# Redesigning a nanobody against a NifB/NifX family protein

The target was a NifB/NifX family molybdenum-iron cluster-binding protein from an uncultured Cohaesibacter species.

Target sequence: MKIAISTTGNDLSAPVEPKFGRTPYFLIFDTETNTFELIENTMREATGGAGIKAAETIVKRKAQCVITGDCGPKALHALKRSGIKILSAKDVLVSEAIDLCHSNALIEL

Starting nanobody, numbered sequentially along the chain: DVQLVESGGGLVQPGGSLRLSCAASESIVSTNDMAWYRQGPGEQRELVAVIKVNGIQLYADSVKGRFTISRDNAKNMVYLLMSNLRPEDTAVYYCNRFGREPWGQGTQVTVSS

Folding the sequences together gives this model.
């Protein structure tokens, strides 16, 4: 399963970014291989639809789950319509969010 | 103070293998997530592999299937077994408590024909 995690930094030790559409990076974590890839969110400064464009990026990367601090209603609807689960993680590092996800400790949005 | 000493680097041909070692001055390996980072010329330091306290191993996609992180808690050692090395793996490699100070001096790996 591929999980997309919004983050402010460039590796697993960075914090989860609270704002899904404006996050500087997405970290794509593959739970089957325990591998990760960092993706810059080039659409984060779009004048409109940043959340929708971020959701399109997640769909293209075939993630089945998103971990973020918060998610605007349009992006949330787009992700859910694509069959993508959205989990909330606040005030944690990316690595901690992955651990919480493995233990089913995150709240679904 | 924690000290981290990396060793095992060197010059290898593409397709070659190396095993990096990291000695910690205190008993920190069993109680911390430990990581290998690397920094190529003119590049930012990037995370390569993590071994978590619970034993789960995580890897950058760029080294998938080629690198293996391991540890020896009794010896307070962390290892990185690198195989099928490519020129783009050329970097200084650092062992670390998952991005926390202090950093060691690193060990140079050069992959060149």
């Amino acid at each position: 399963m591929k999980i997309a995690i919004s983050t402010t930094g460039n590796d697993l030790s960075a914090p989860v970014e609270p704002k899904f559409g404006r996050t500087p990076y997405f970290l794509i974590f593959d739970t089957e291989t325990n591998t990760f890839e960092l993706i810059e969110n080039t659409m984060r400064e779009a004048t409109g639809g940043a959340g929708i464009k971020a959701a399109e990026t997640i769909v293209k990367r075939k993630a089945q789950c998103v971990i973020t601090g918060d998610c605007g209603p349009k992006a949330l609807h787009a992700l859910k319509r694509s069959g993508i689960k959205i989990l909330s993680a606040k005030d944690v590092l990316v690595s901690e969010a992955i651990d919480l996800c493995h233990s089913n400790a995150l709240i679904e949005l | 103070d924690v000290q981290l000493v990396e060793s095992g680097g060197g010059l290898v041909q593409p397709g070659g293998s190396l095993r990096l070692s990291c000695a910690a001055s205190e008993s920190i390996v069993s109680t911390n997530d430990m990581a290998w980072y690397r920094q190529g010329p003119g590049e930012q330091r990037e995370l390569v592999a993590v071994i978590k306290v619970n034993g789960i191993q995580l890897y950058a996609d760029s080294v998938k299937g080629r690198f293996t992180i391991s540890r020896d808690n009794a010896k307070n050692m962390v290892y990185l077994l690198m195989s099928n090395l490519r020129p783009e793996d050329t970097a200084v490699y650092y062992c670390n408590r998952f991005g926390r100070e202090p950093w060691g001096q690193g060990t140079q790996v050069t992959v060149s024909s």

All structures and binding effects here were predicted by computation, not measured.

## Step 1

The binder received four replacements: I56T, L58F, Y59L and F98M. In CDR2, I56 had grazed target N34, L58 had rested against target L12, F29 and N34, and Y59 had formed backbone-to-backbone hydrogen bonds with target N34 and F36. In CDR3, F98 had lain against target L12, S13 and S95.

The predicted effect was negative, and the starting design remained the incumbent. No reliable binding pose emerged, and no single replacement could be blamed.

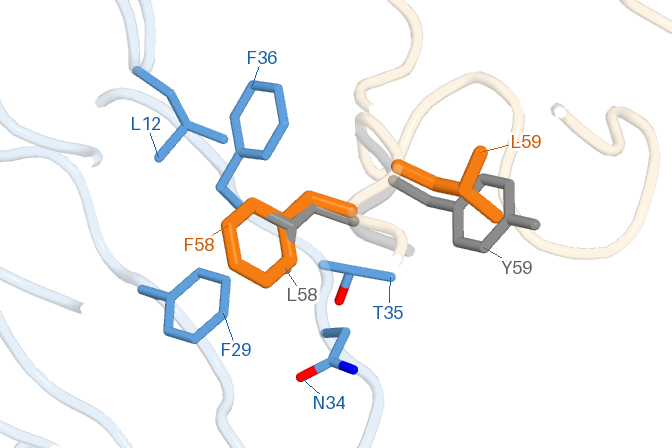
L58F and Y59L near target L12, F29, N34 and F36, with old side chains gray, new ones orange and target residues blue. Each close-up shows one of several predicted models, with close polar atoms joined by dashes; a bond that most other predictions lack is treated as absent in the text.

## Step 2

I56Y put a large aromatic ring where isoleucine had only brushed target N34. This had a negative predicted effect. The variant could not be placed confidently, but the ring may have been too bulky for this edge of the interface.

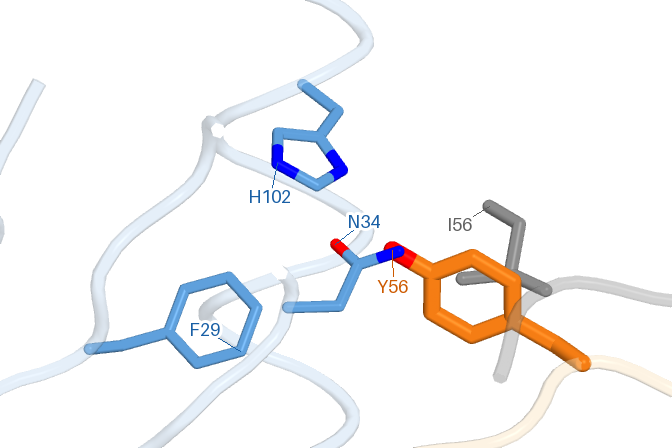
I56Y beside target F29, N34 and H102.

## Step 3

F98L exchanged the ring lying against target L12, S13 and S95 for a smaller, branched side chain. The predicted effect was positive, making this variant the incumbent.

Leucine kept contact with target L12 and S13 but gave up S95. Binder R45 gained a backbone hydrogen bond to target N10, and binder L58 shifted from target L12 to F36. The smaller residue may have let the nanobody settle more comfortably against this target loop.

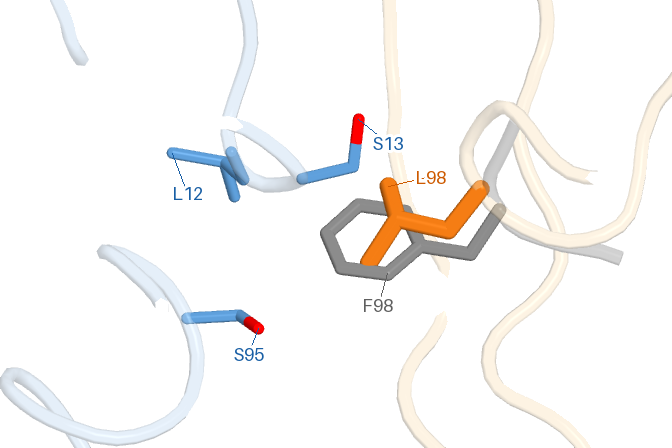
F98L beside target L12, S13 and S95.

## Step 4

I56V, L58F, Y59R and L98Y altered the light contact with target N34, the packing on target F29, N34 and F36, the backbone-bonded residue, and the leucine against target L12 and S13. Their predicted effect was strongly negative. Without a dependable pose, the cause stayed unclear.

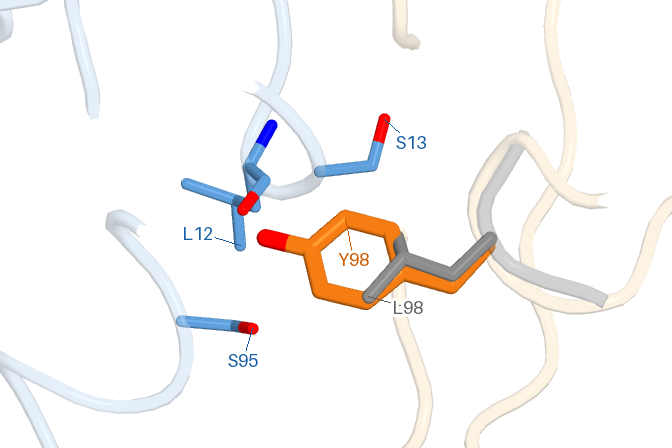
L98Y near target L12, S13 and S95, overlaid on the earlier pose.

## Step 5

L58V shortened the side chain nestled against target F29, N34 and F36. Though only one carbon was removed, the predicted effect was large and negative. No trustworthy pose was found, but valine was probably too short to fill the space beside the two target phenylalanines.

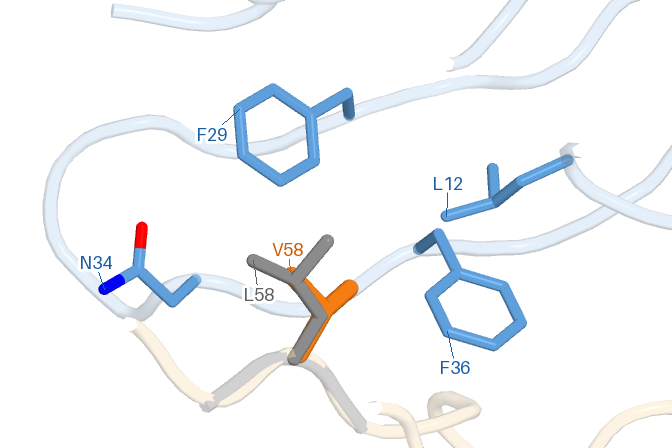
L58V among target L12, F29, N34 and F36, overlaid on the earlier pose.

## Step 6

I56L and L58K changed residues touching the target around N34, while L98D and G99A changed the leucine against target L12 and S13 and the glycine grazing S13. The predicted effect was negative, and the pose was uncertain. Putting charges into two packing positions may have been costly, though neither was tested alone.

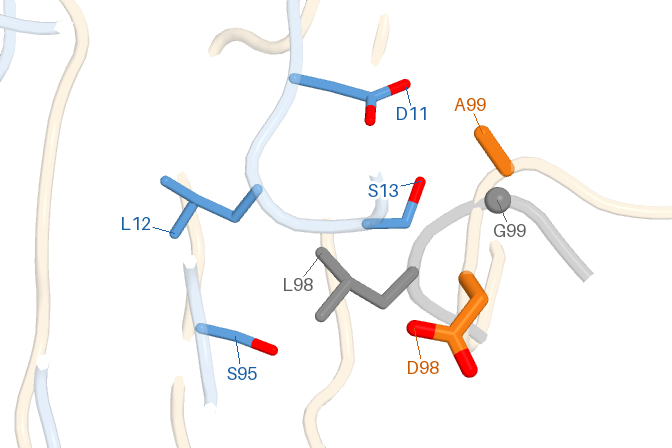
L98D and G99A near target D11, L12 and S13, overlaid on the earlier pose.

## Step 7

Y59D replaced the tyrosine whose backbone paired with target N34 and F36. A strongly negative predicted effect followed, with no credible pose. Aspartate has the same backbone groups, so the tyrosine side chain probably mattered too, perhaps by holding this segment in shape for pairing.

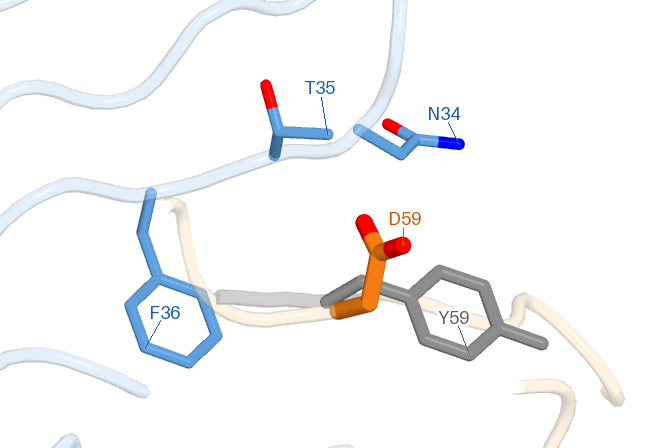
Y59D beside target N34, T35 and F36, overlaid on the earlier pose.

## Step 8

I56V, L58S and Y59W changed three residues facing the target's N34–F36 strand, and G99T enlarged the glycine near target S13. Together they had a large negative predicted effect. The pose was unresolved, but serine, like valine, may have left position 58 underfilled.

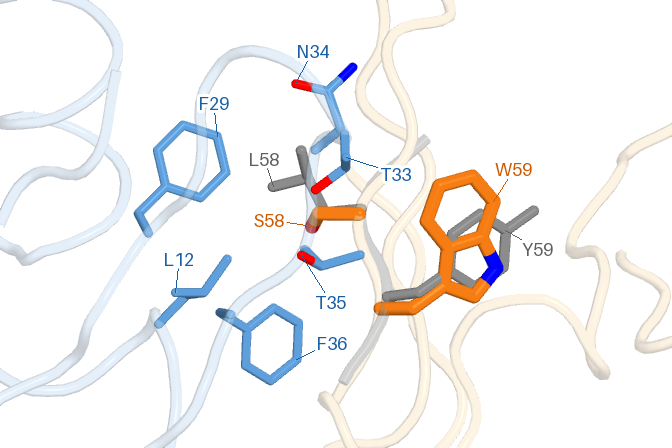
L58S and Y59W near target F29, N34 and F36, overlaid on the earlier pose.

## Step 9

K52L, N54S, I56L and L58I all fell in CDR2. K52 had formed a salt bridge with target D99, N54 had lacked a steady contact, I56 had grazed target N34, and L58 had packed against target F29, N34 and F36.

The predicted effect was strongly positive, and the variant became the incumbent, carrying all four replacements forward with L98.

L52 only skimmed target S95 and D99, but S54 now hydrogen-bonded to D99. L56 lightly touched target N34, I98 and D99, while I58 sat against target L12, F29 and I98. Binder Y37 stopped packing on target D11, and binder R45 lost its bond to target N10. A better hydrophobic fit and the new hydrogen bond plausibly outweighed the lost salt bridge, although no replacement could be credited individually.

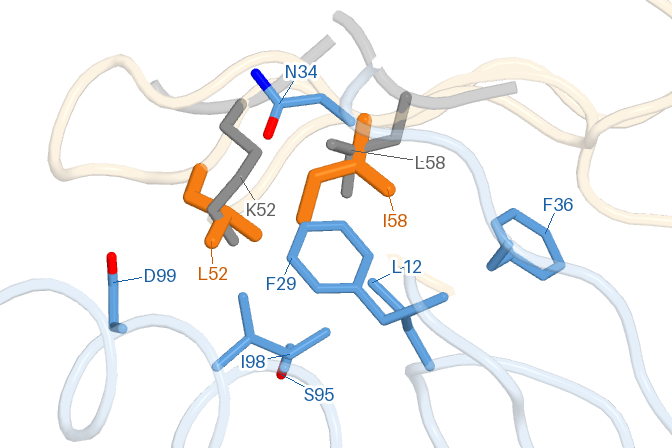
L58I and K52L near target L12, F29, I98 and D99.

## Step 10

D33R reversed a CDR1 charge that grazed target S95. With it came L56I, at the light contacts around target I98, Y59L, at the backbone pairing, and L98Y, where leucine now packed only against target S13. The predicted effect was sharply negative, leaving no reliable pose to explain it.

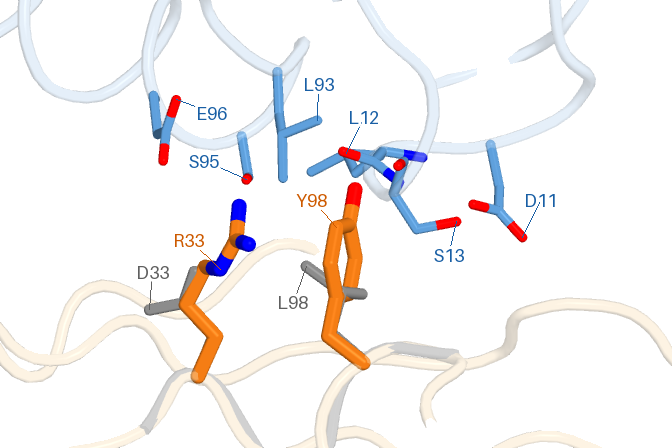
L98Y and D33R near target S13, S95 and E96, overlaid on the earlier pose.

## Step 11

L98F restored the original ring in place of the leucine against target S13. Its predicted effect was negative.

Phenylalanine reached target L12, S13 and S95, and binder L52 also packed against S95. These extra contacts did not explain the result, but it agreed with step 3: leucine was preferred with either version of CDR2.

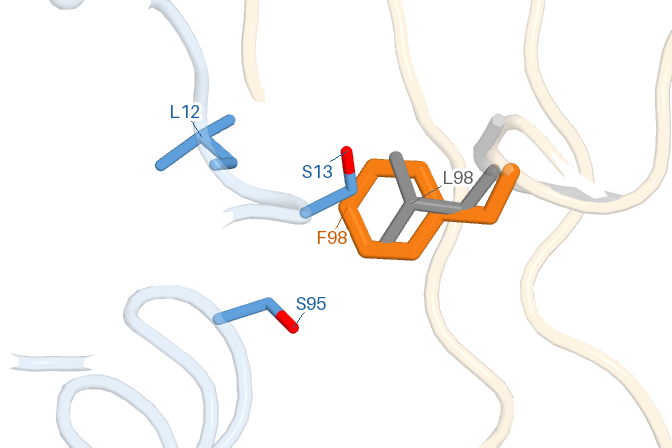
L98F beside target L12, S13 and S95.

## Step 12

S54D, I58V, Y59F and L98Y changed the hydrogen-bond partner of target D99, the isoleucine against target L12, F29 and I98, the backbone-paired tyrosine, and the leucine at target S13. The combination's predicted effect was strongly negative, with no secure pose. Repulsion between binder D54 and target D99 could have contributed, as could the short valine.

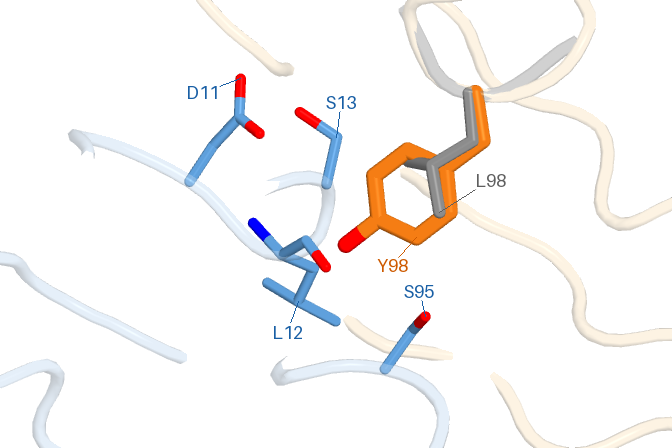
L98Y near target L12, S13 and S95, overlaid on the earlier pose.

## Step 13

L52K, S54N and L56I restored three starting residues around target D99, including the position hydrogen-bonded to it. Q57L changed a glutamine that brushed target N34.

The predicted effect was heavily negative, and the pose was indeterminate. This hinted that I58 alone had not produced the gain in step 9, although Q57L confounded the comparison.

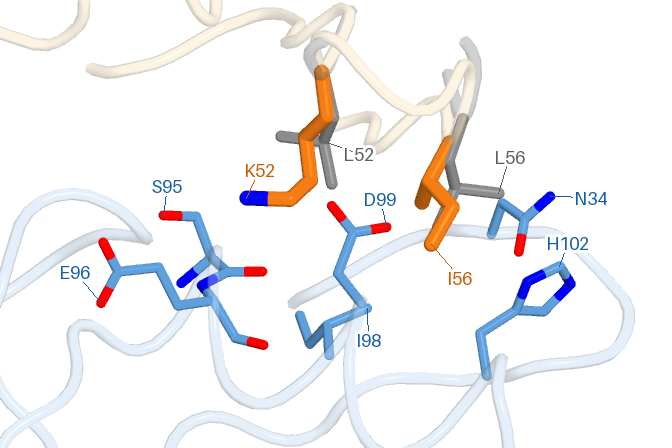
L56I and L52K near target N34, I98 and D99, overlaid on the earlier pose.

## Step 14

L52I and S54V altered the light touch and the hydrogen bond at target D99, Y59F the backbone-paired residue, and L98F the contact with target S13. A large negative predicted effect resulted. The pose was unreliable, but valine lacked serine's hydroxyl for bonding to target D99, and L98F had already been unfavorable alone.

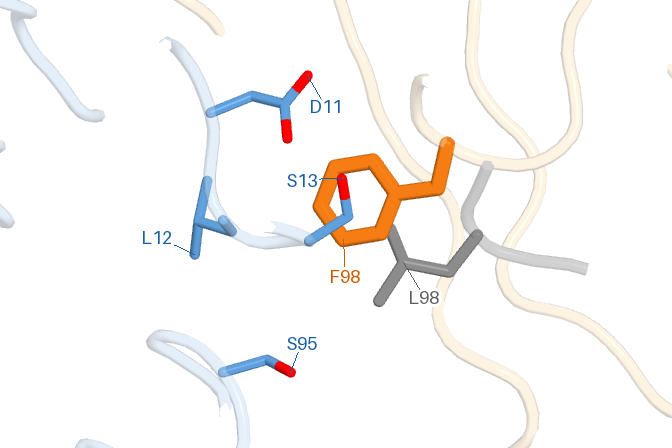
L98F near target D11, L12, S13 and S95.

## Step 15

L56F enlarged the leucine that skimmed target N34, I98 and D99. The predicted effect was strongly negative, even though the ring packed against target F29, N34 and I98. As with tyrosine in step 2, aromatic bulk here may have disturbed the fit of the surrounding interface.

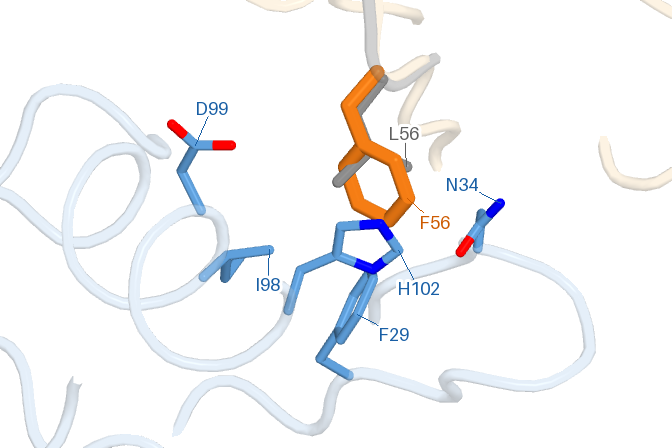
L56F among target F29, N34, I98 and D99.

## Step 16

L98S put a small polar residue where leucine had rested on target S13. The predicted effect proved negative.

Serine hydrogen-bonded to target S13, binder D33 to target S95, and binder R45, through a backbone bond, to target N10. Binder V50 gained packing on target L12, while binder L47 lost its contact with target D11. Hydrogen bonds compete with water, so the new ones may not have repaid the lost nonpolar packing.

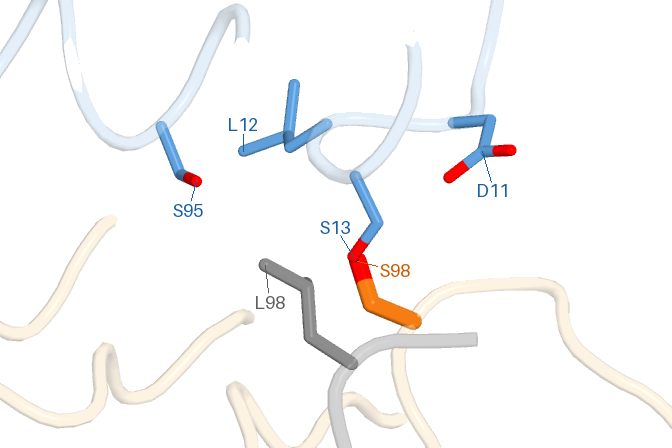
L98S beside target D11, L12, S13 and S95.

## Step 17

D33G and L56R changed light contacts near target S95 and I98, respectively. I58L altered the packing on target L12, F29 and I98, and Y59S replaced the backbone-paired tyrosine. Their joint predicted effect was strongly negative. No confident placement emerged, though losing the tyrosine echoed step 7.

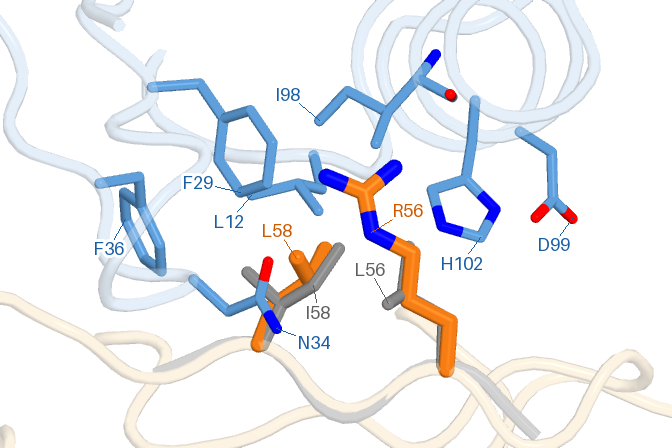
I58L and L56R near target F29, I98 and D99, overlaid on the earlier pose.

## Step 18

D33S and L52M changed residues grazing target S95, S54N changed the hydrogen-bond partner of target D99, and L98I reshaped the side chain against target S13. The predicted effect was large and negative. With the pose uncertain, the individual contributions could not be separated.

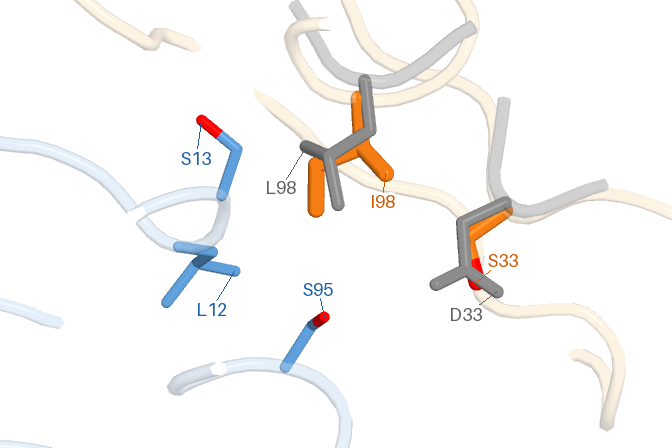
L98I and D33S near target L12, S13 and S95.

## The resulting design

The best design came from step 9 and carried K52L, N54S, I56L, L58I and F98L. Its predicted binding was far better than the start's, with a moderately confident modelled interface.

Final sequence: DVQLVESGGGLVQPGGSLRLSCAASESIVSTNDMAWYRQGPGEQRELVAVILVSGLQIYADSVKGRFTISRDNAKNMVYLLMSNLRPEDTAVYYCNRLGREPWGQGTQVTVSS

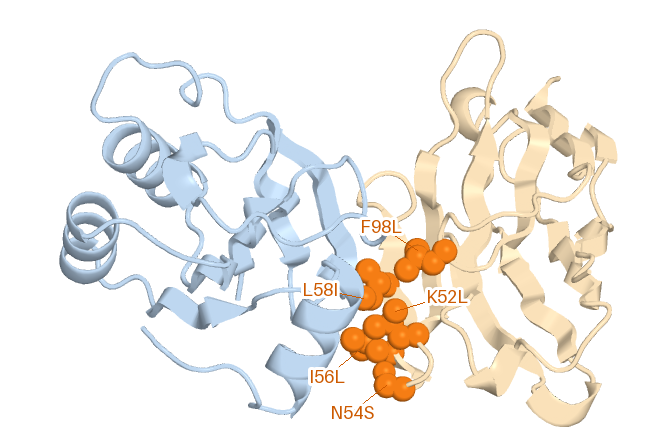
The final complex, with the target pale blue, the binder pale orange and side chains differing from the start as orange spheres.

## What this target wants from a binder

The predictions favored backbone pairing of binder Y59 and D61 with the target's N34–F36 strand, with tyrosine retained at 59. The binder's framework supplied further support: L47 against target D11, L12 and F36, A60 against target F36, K64 against target T33 and T35, and Y37 hydrogen-bonded to target D11.

They also favored medium-sized aliphatic side chains on the binder: isoleucine at 58 against target L12, F29 and I98, and leucine at 98 against target S13. Near target D99, leucines at 52 and 56 and a hydrogen-bonding serine at 54 were favored, but only as a group with I58.

The predictions argued against aromatic rings at binder positions 56 and 98, valine at 58, aspartate at 59 and serine at 98. Extra contacts alone were no guarantee of better predicted binding.